# Designing a Minibinder for a PHP Domain Protein

The target is a PHP domain-containing protein from Bacillota, and the sequence used here may be just one domain of it. Proteins of this family often use bound metal ions to cut phosphoester bonds.

Target sequence: MYIDFHTHGKLAKKLPFSEEYTHWLFSEAQGAGLDALCLTEHFNTWGFDKLYRFIADHSEREGDTLVFDGLRIFPGMETDIAEGGHILSVGPMEAILELNHRLEPHKEKGKFLPFEQLKDLFDEYPVIVGGGHPYREGGHIPELPEKQLKRFDFFDLNGKDVAEHRAITEKLTFGLGRRFRKPVVGGSDTHQAVQYGCIRTRFEKTCTTVQELYQEMLLGNYNIVISDQAAFQVKTANLLKRALKEIHALGGDYVAVLTGKEAAAQNEAGQTDREEPLADFDGHAAGQTGEETVSAVLAQERTRKNAS

All the structures and binding results below were computed; none was measured in a laboratory.

## The site and the starting interface

The binder sits mainly on target helices. One stretch, from Ala231 to Leu250, offers a nonpolar strip that includes Phe232, Leu239, Leu240, Leu244, Ile247 and Leu250. Basic residues lie along it, among them Lys235, Lys241 and Arg242, and Lys13 adds another positive charge from a nearby loop. Target residues Ala256 to Leu258 supply a further nonpolar patch.

The starting design is a minibinder of 65 residues.

Starting design: DDDDDDDDDFLSALLGSSDDDDDDDAVAAYRSLSREERREELIRALRKFQRDLEENPAPIISFLQ

Here is the predicted structure of the unmutated complex.
């Protein structure tokens, strides 16, 4: 089973959720030689509940996984810590969504929980917790007290960092794993599909539960595969992401551009309801929207003319 | 995005030619366009870039490495 331990389901966290973009992104993951991924989406992304509701509605459930058109999705999220840096959580979707809901007061910069409190919360749930890209600039995970560092289940050898500084990133990340006797796994940090396959983790076993996956990680029954084109893939992905965000900011339909559909001009003449396209440039809208007020998966959004 | 710096290095990569001096001229020409014209030019350039990746990736690989 080829799996990616660090992925996103959206181009950027401050964009509206797009079913078409997420569907395209998952179809490209299969084309890049992934059997599975951990969907470690930003915990404070716009439309977190909509993203998981869409996936659940289009997937067969198998153990802890959501099988979306043959792609195996392990639910998860990426959470900011007050100390600086990101942690990954991977677990059953219901646990991830309840955790996301409970974290609502802590989704804004300056309100992030310290790692100790965040890990105490995650310990109430059957999730595994990883140190995301621990040596990335501006992250402080390796500076946490040893008693807190021991509480990670794994560390993320991150494809963005490997693409820039492979030798030092490998040395430091594997060094951290050896120091605390924790598995190190490969995660791409993908937001744009060309980045898929820059780093993958290969397991001999196909896992359908988070507990099975974690047992294979602890046994070392895997290897990390790094693409010879990782630098190209990551740089190309960053260029595409920036260009697509700029198209969106200029009033364009960046999803249509990617999928080979029509130019952004079709979105101009009042044809499309575009309530939030420029909010990303004016700084983020307040941490609440009508569609995201309820973080529970089964919360029903009432639909009417302009109700959304 | 919250993960990236907001600069225009991507404009040089998409709008430029193999010559560095032509890159500055192309970006300057782009910035003189109306909002609608800039959007159309970015879409055109992005589609050309994607097509070039499929048909002749070697120059782009060398440029981005």
């Amino acid at each position: 089973m080829y799996i990616d331990f660090h992925t996103h389901g959206k181009l950027a966290k401050k964009l509206p959720f797009s079913e078409e973009y997420t569907h395209w992104l998952f179809s490209e993951a299969q084309g890049a030689g992934l059997d599975a991924l951990c969907l470690t989406e930003h915990f404070n992304t716009w439309g977190f509940d909509k993203l998981y509701r869409f996936i659940a509605d289009h997937s067969e459930r198998e153990g802890d996984t959501l099988v979306f058109d043959g792609l195996r999705i392990f639910p998860g999220m990426e959470t900011d810590i007050a100390e600086g840096g990101h942690i990954l959580s991977v677990g059953p979707m219901e646990a991830i969504l309840e955790l996301n809901h409970r974290l609502e007061p802590h989704k804004e910069k300056g309100k992030f929980l310290p790692f100790e409190q965040l890990k105490d919360l995650f310990d109430e749930y059957p999730v595994i917790v990883g140190g995301g890209h621990p040596y990335r600039e501006g992250g402080h995970i390796p500076e946490l007290p040893e008693k807190q560092l021991k509480r990670f289940d794994f560390f993320d050898l991150n494809g963005k960092d490997v693409a820039e500084h492979r030798a030092i990133t490998e040395k430091l990340t594997f060094g951290l794993g050896r120091r605390f006797r924790k598995p190190v796994v490969g995660g791409s940090d993908t937001h744009q599909a060309v980045q898929y396959g820059c780093i993958r983790t290969r397991f001999e076993k196909t896992c359908t539960t988070v507990q099975e996956l974690y047992q294979e990680m602890l046994l070392g029954n895997y290897n990390i595969v790094i693409s010879d084109q990782a630098a190209f893939q990551v740089k190309t992905a960053n260029l595409l992401k920036r260009a697509l965000k700029e198209i969106h900011a200029l009033g364009g339909d960046y999803v249509a551009v990617l999928t080979g559909k029509e130019a952004a001009a079709q979105n101009e003449a009042g044809q499309t309801d575009r309530e939030e396209p420029l909010a990303d440039f004016d700084g983020h809208a307040a941490g609440q929207t009508g569609e995201e007020t309820v973080s529970a998966v089964l919360a029903q959004e009432r639909t009417r003319k302009n109700a959304s | 995005d919250d993960d990236d710096d907001d600069d225009d290095d991507f404009l040089s990569a998409l709008l430029g030619s193999s010559d560095d001096d032509d890159d500055d001229d192309a970006v300057a020409a782009y910035r003189s366009l109306s909002r609608e014209e800039r959007r159309e030019e970015l879409i055109r350039a992005l589609r050309k870039f994607q097509r070039d990746l499929e048909e002749n990736p070697a120059p782009i690989i060398s440029f981005l490495q």

Its first nine residues are all aspartate, and this acidic tail reaches toward the basic residues of the target. Binder Phe10, on helix 1, covers the region around target Leu239. Helix 3 carries much of the interface through Arg35, Arg38, Arg39, Leu42, Ile43, Leu46, Arg47, Phe49 and Leu53. Helix 4 adds Ile61 and Leu64 near target Phe232.

Each round below makes several substitutions at once and compares the result with the working design, the best sequence so far. Try to guess each outcome before reading on.

## Helix 1 and its partners

Round 1 combines F10A + Y30T + D4Q. In the starting design, binder Phe10 packs against target Leu239, Arg242, Ala243 and Glu246. Tyr30, on helix 2, only grazes Glu246 and Leu250, and Asp4 has no lasting contact. F10A + Y30T + D4Q / the target: strongly unfavorable, by prediction. The model finds no reliable placement for this variant, so there are no new contacts to read. A likely factor is that alanine is too small to replace the broad aromatic surface of Phe10. The working design stays as it was.

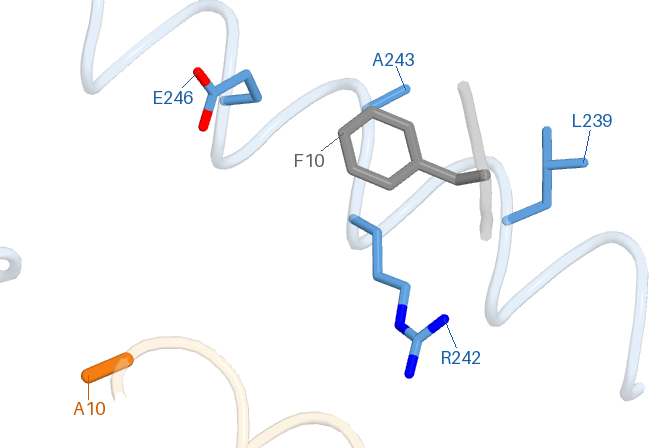
Close-up of F10A laid onto the earlier design's pose, with the old side chain gray, the new one orange and target residues Leu239, Arg242, Ala243 and Glu246 blue. These views use one predicted model apiece and draw its polar contacts as dashes; the description keeps to bonds found in a majority of the models.

Round 2 combines R47E + Y30L + D4S. Binder Arg47, on helix 3, forms a salt bridge with target Glu262, while Tyr30 and Asp4 contribute as little as before. R47E + Y30L + D4S seems to diminish predicted affinity, and by a wide margin. Again the binder cannot be placed dependably. Glutamate at 47 would set a negative charge near the negative Glu262, which may be part of the problem. The substitutions are dropped.

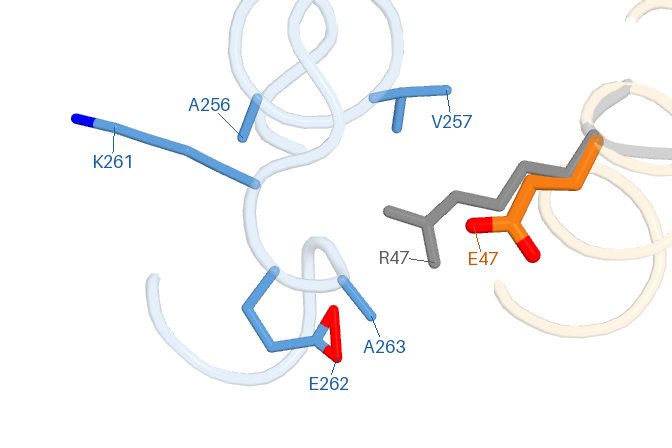
Close-up of R47E laid onto the earlier design's pose, with target residues Ala256, Val257, Lys261, Glu262 and Ala263.

Round 3 combines F10N + A13I + R38E. Phe10 has the contacts described above, its helix 1 neighbor Ala13 packs on target Leu239, and Arg38 on helix 3 packs on target Leu250. For F10N + A13I + R38E, binding to the target is predicted to be much lower. No trustworthy pose emerges. Asparagine is smaller and more polar than phenylalanine, so it probably suits the nonpolar surface at Leu239 poorly, though the other two changes may share the blame. The working design is unchanged.

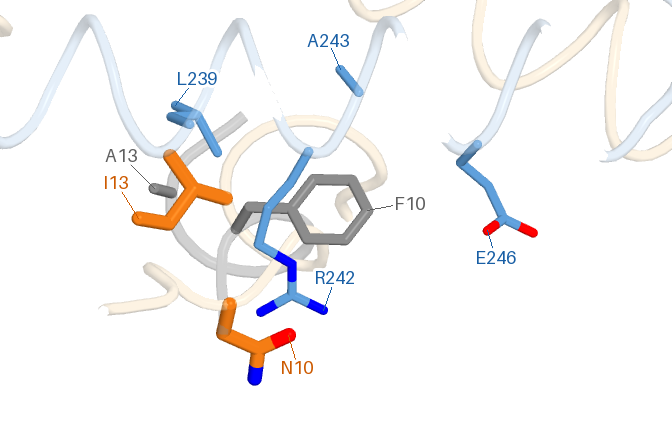
Close-up of F10N and A13I, with target residues Leu239, Arg242, Ala243 and Glu246.

Round 4 combines F10Q + I43V + L64G. Besides Phe10, this touches Ile43, which packs on target Ile247 and Val257, and Leu64 on helix 4, which packs on Phe232 and Thr236. Leu64 also makes a hydrogen bond from its own backbone to target Lys235. Once F10Q + I43V + L64G is in the sequence, affinity is predicted to be far lower. The interface cannot be modeled with any certainty. Glycine has no side chain to cover Phe232, and glutamine is more polar than phenylalanine; either could contribute. Nothing is carried forward.

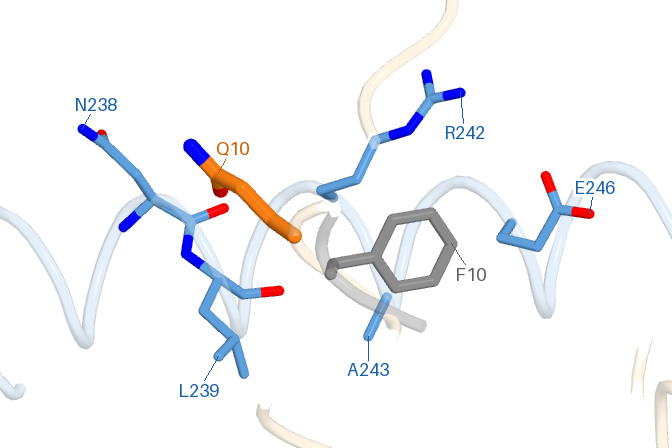
Close-up of F10Q, with target residues Asn238, Leu239, Arg242, Ala243 and Glu246.

## The middle of helix 3

Round 5 combines L46D + R47E + I61V. Binder Leu46 packs on target Leu244, Arg47 holds its salt bridge with Glu262, and Ile61 on helix 4 packs on Phe232. In the L46D + R47E + I61V variant, recognition of the target is predicted to be far poorer than in the running best. The model offers no dependable pose. Aspartate puts a charge where a nonpolar side chain met a leucine, a plausible cause that the other changes keep from being certain. The working design stands.

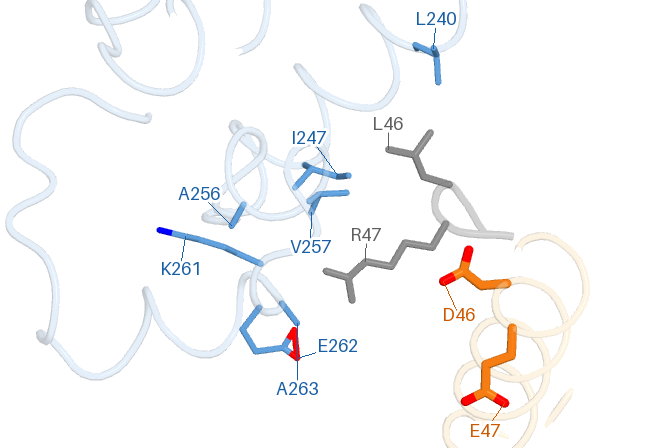
Close-up of L46D and R47E laid onto the earlier design's pose, with target residues Leu240, Ile247, Ala256, Val257, Lys261, Glu262 and Ala263.

Round 6 combines L46N + R47K + D9Q. The first two positions are those of the previous round, and Asp9 at the start of helix 1 lightly touches target Arg242. Under L46N + R47K + D9Q, binding to the target is predicted to be much worse. Once more, the placement is too uncertain to read. Lysine keeps the positive charge at 47, so the polar asparagine facing Leu244 is the more natural suspect, but the round does not isolate it. All three substitutions are set aside.

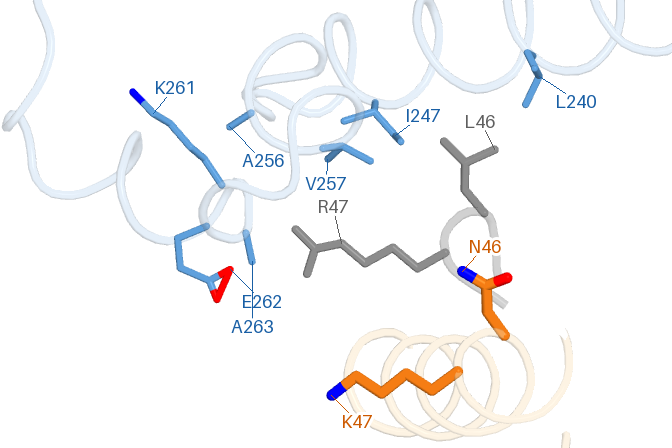
Close-up of L46N and R47K laid onto the earlier design's pose, with target residues Leu240, Ile247, Ala256, Val257, Lys261, Glu262 and Ala263.

## Helix 4 over target Phe232

Round 7 combines L64F + E54R + D19A. Leu64 packs on target Phe232 and Thr236 and keeps its backbone hydrogen bond to Lys235. Glu54 and Asp19 have no lasting contact with the target. L64F + E54R + D19A / the target: favorable, by prediction. Phe64 now packs on Phe232, Lys235, Thr236 and Leu239, and the backbone hydrogen bond remains. Binder Leu14 loses its packing on Leu239. The larger aromatic side chain probably helps by covering more nonpolar surface, but the other two changes cannot be ruled out as contributors. All three substitutions enter the working design.

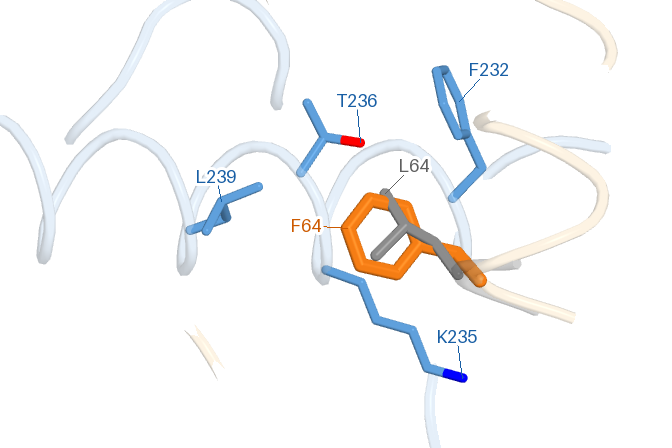
Close-up of L64F, with target residues Phe232, Lys235, Thr236 and Leu239.

## The acidic tail

Round 8 combines D7Q + S32A + L33M. Asp7, in the tail, forms a salt bridge with target Arg242, while Ser32 and Leu33 lie away from the target. D7Q + S32A + L33M seems to leave predicted affinity about intact. The pose shifts: Gln7 merely brushes Arg242, Asp1 gains packing on His42, and Arg39 loses its hydrogen bond to the backbone of Leu250. Neutral glutamine cannot form the salt bridge, but the remaining aspartates may make up for it. With no gain, the working design is kept.

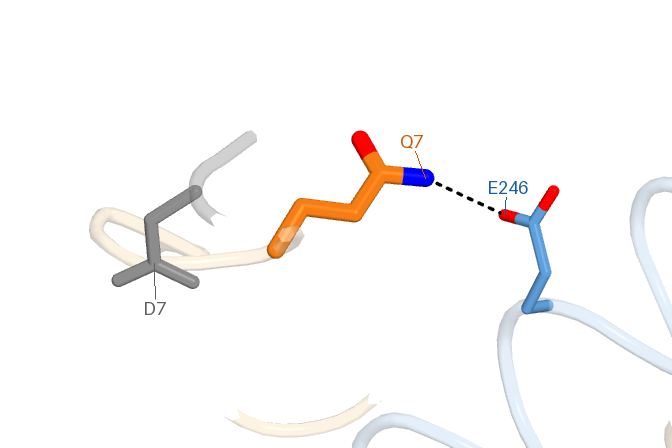
Close-up of D7Q, with the old binder laid onto the new pose and target residue Glu246 drawn.

Round 9 combines D1P + L42I + I43N. In the working design Asp1 packs on target His191, Leu42 packs on Glu246 and Ile247, and Ile43 packs on Ile247 and Val257. For D1P + L42I + I43N, binding to the target is predicted to be much lower. The pose shifts. Ile42 keeps both of its partners, but Asn43 has only slight contact with Ile247 and Val257, and Pro1 only skims His86. Tyr30 gains a hydrogen bond to Glu246, while Arg39 loses the one to the backbone of Leu250. Polar asparagine is likely a poor match for the nonpolar pair at 43. The substitutions are discarded.

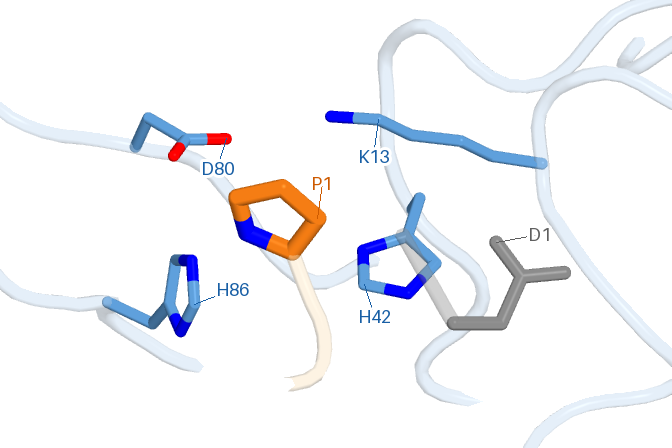
Close-up of D1P, with the old binder laid onto the new pose and target residues Lys13, His42, Asp80 and His86.

## The long face of helix 3

Round 10 combines R38Y + L42V + I61L. Arg38 packs on target Leu250, Leu42 on Glu246 and Ile247, and Ile61 on Phe232. Once R38Y + L42V + I61L is in the sequence, affinity is predicted to be far lower. Tyr38 reaches both Glu246 and Leu250, Val42 keeps only Ile247, and Leu61 still packs on Phe232. The pose shifts and Arg39 loses its packing on Gly252. Valine is smaller than leucine, but these modest losses do not explain so large a drop. The working design remains.

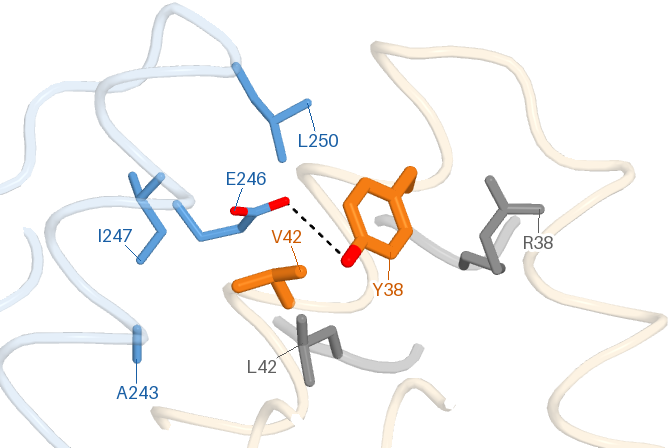
Close-up of L42V and R38Y, with target residues Ala243, Glu246, Ile247 and Leu250.

Round 11 combines L46Y + R47F + D4L. Leu46 now packs on target Ala243, Leu244 and Val257, Arg47 has its salt bridge with Glu262, and Asp4 grazes Arg242. In the L46Y + R47F + D4L variant, recognition of the target is predicted to be about equal to that of the running best. Tyr46 packs on Leu240, Leu244 and Val257, and Phe47 on Val257, Gly260, Glu262 and Ala263. Leu4 makes no lasting contact. In the shifted pose, Ile43 and Pro57 gain packing on Glu262 and Val297, but Gln50 loses a hydrogen bond to the backbone of Leu258 and Asp7 comes near the like-charged Glu246. Added aromatic packing may offset the lost salt bridge. The working design does not change.

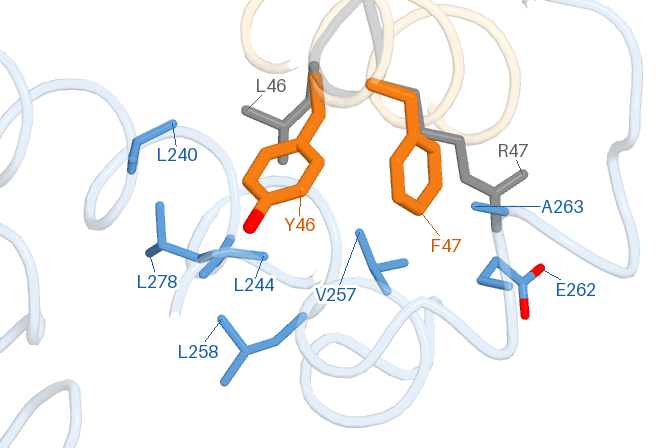
Close-up of L46Y and R47F, with the old binder laid onto the new pose and target residues Leu240, Leu244, Val257, Leu258, Glu262, Ala263 and Leu278.

Round 12 combines Q50I + S18L + L33M. The side chain of Gln50 hydrogen-bonds to the backbone of target Leu258, and Ser18 and Leu33 have no lasting contact. Under Q50I + S18L + L33M, binding to the target is predicted to be better. Ile50 gives up the hydrogen bond and packs on Leu240, Leu18 lightly touches Leu239, and Met33 stays clear of the target. A nonpolar side chain plausibly suits Leu240, though the round does not separate Q50I from S18L. All three substitutions join the working design.

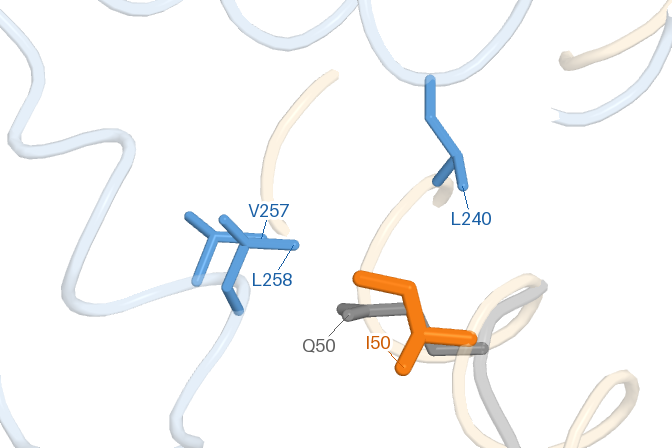
Close-up of Q50I, with target residues Leu240, Val257 and Leu258.

## Helix 3 and the tail revisited

Round 13 combines L46S + S62N + F63I. Leu46 packs on target Ala243, Leu244 and Val257, while Ser62 and Phe63 on helix 4 do not settle against the target. L46S + S62N + F63I / the target: unfavorable, by prediction. Ser46 has only faint contact with Ala243, Ile247 and Val257. Arg47 gains packing on Val257, but Asp2 loses a salt bridge with Lys241. Serine is small and polar, so it probably leaves this nonpolar patch poorly covered. The working design is retained.

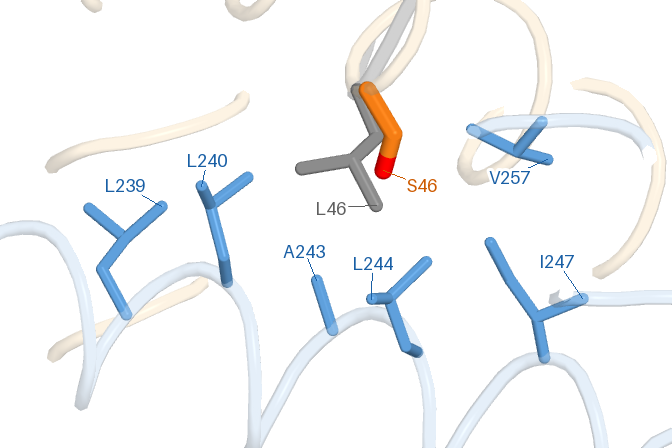
Close-up of L46S, with target residues Leu239, Leu240, Ala243, Leu244, Ile247 and Val257.

Round 14 combines L46F + L53R + R54V. Leu46 is as before, Leu53 packs on target Phe232 and Thr236, and Arg54 grazes Leu258. L46F + L53R + R54V seems to diminish predicted affinity greatly. Phe46 packs on Leu240, Leu244 and Val257. Arg53 packs on Phe232, Val297 and Glu301 and forms a salt bridge with Glu301, while Val54 packs on Glu292 and Val297. The pose shifts, Phe49 loses Thr236, and Phe64 loses its backbone hydrogen bond to Lys235. Placing a charged arginine in a nonpolar spot may cost more than the new salt bridge returns. None of this is kept.

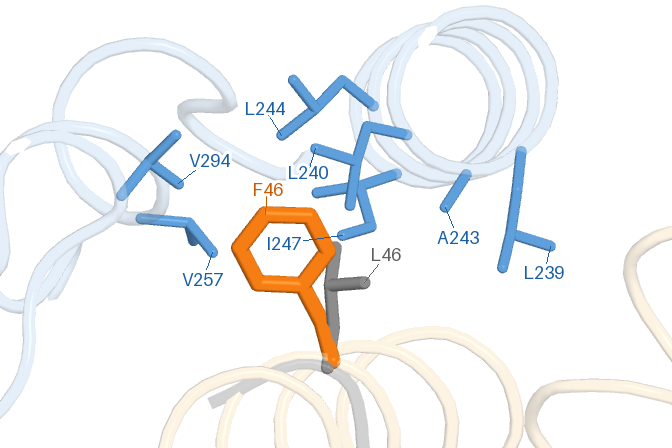
Close-up of L46F, with target residues Leu239, Leu240, Ala243, Leu244, Ile247, Val257 and Val294.

Round 15 combines D2W + D4G + R47E. Asp2 packs on target Ala12 and Lys13, hydrogen-bonds to the backbone of Lys13 and forms a salt bridge with Lys241. Asp4 has no lasting contact, and the side chain of Arg47 hydrogen-bonds to the backbone of Lys261. For D2W + D4G + R47E, binding to the target is predicted to be lower. Trp2 and Gly4 find no stable partner, and Glu47 only skirts Val257, Glu262 and Ala263. Tryptophan has no negative charge to pair with Lys241, a likely part of the loss. The working design is left as it was.

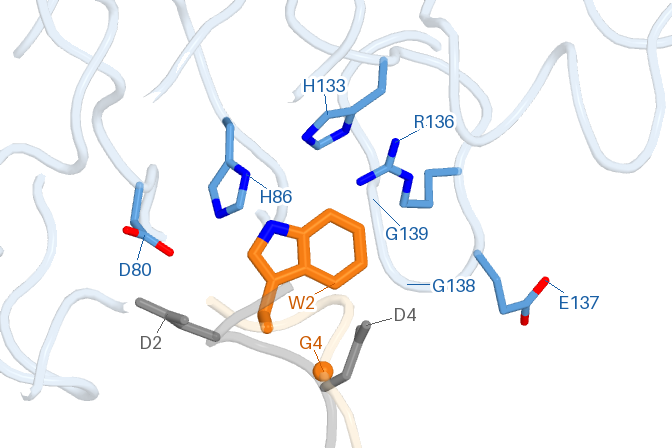
Close-up of D2W and D4G, with the old binder laid onto the new pose and target residues Asp80, His86, His133, Arg136, Glu137, Gly138 and Gly139.

## The resulting design

The best design is the one that stood after round 12. It carries D19A, E54R, L64F, S18L, L33M and Q50I, and is predicted to bind far better than the starting design.

Final design: DDDDDDDDDFLSALLGSLADDDDDDAVAAYRSMSREERREELIRALRKFIRDLRENPAPIISFFQ

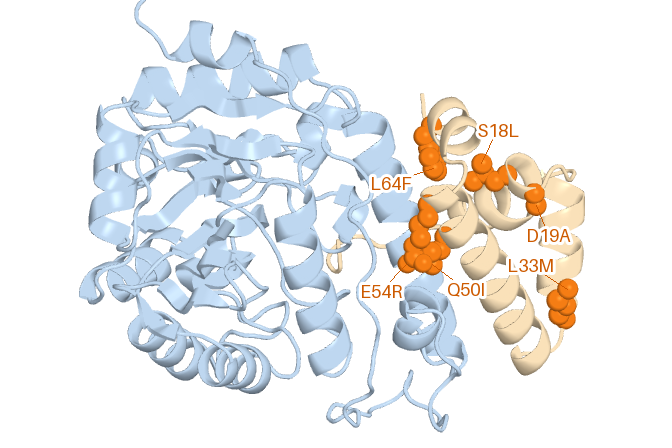
The whole final complex, with the target pale blue, the binder pale orange and the side chains that differ from the start shown as orange spheres.

## What this target wants from a binder

The predictions favor a nonpolar helical face against the target's leucine-rich strip, with acidic residues beside its basic ones. Because every round changed several positions, these lessons are leanings rather than proofs.

At binder position 10, a large aromatic looks best: alanine, asparagine and glutamine all appeared in variants that fell far behind. At 64, phenylalanine came with a gain and glycine with a large loss. At 50, isoleucine against Leu240 accompanied a gain despite a lost hydrogen bond.

Position 46 favors a nonpolar side chain. Aspartate, asparagine and serine all came with losses. Tyrosine was tolerated in one combination, while phenylalanine failed alongside L53R, so its own effect is unclear. Leucine at 53 looks safer than arginine. At 42 and 43, the original leucine and isoleucine remain the safest choices, though even mild replacements there were tested only in company.

At 47, arginine can pair with Glu262 or reach the backbone of Lys261. Glutamate is best avoided, having appeared in three losing combinations. Phenylalanine was tolerated once, so a positive charge may not be essential.

In the tail, aspartates suit Lys13, Lys241 and Arg242. Asp2 seems worth keeping, whereas Asp7 could be neutralized without a predicted loss. Above all, avoid placing polar or charged side chains against the nonpolar strip, and do not assume that a new contact, even a salt bridge, will pay for lost nonpolar packing.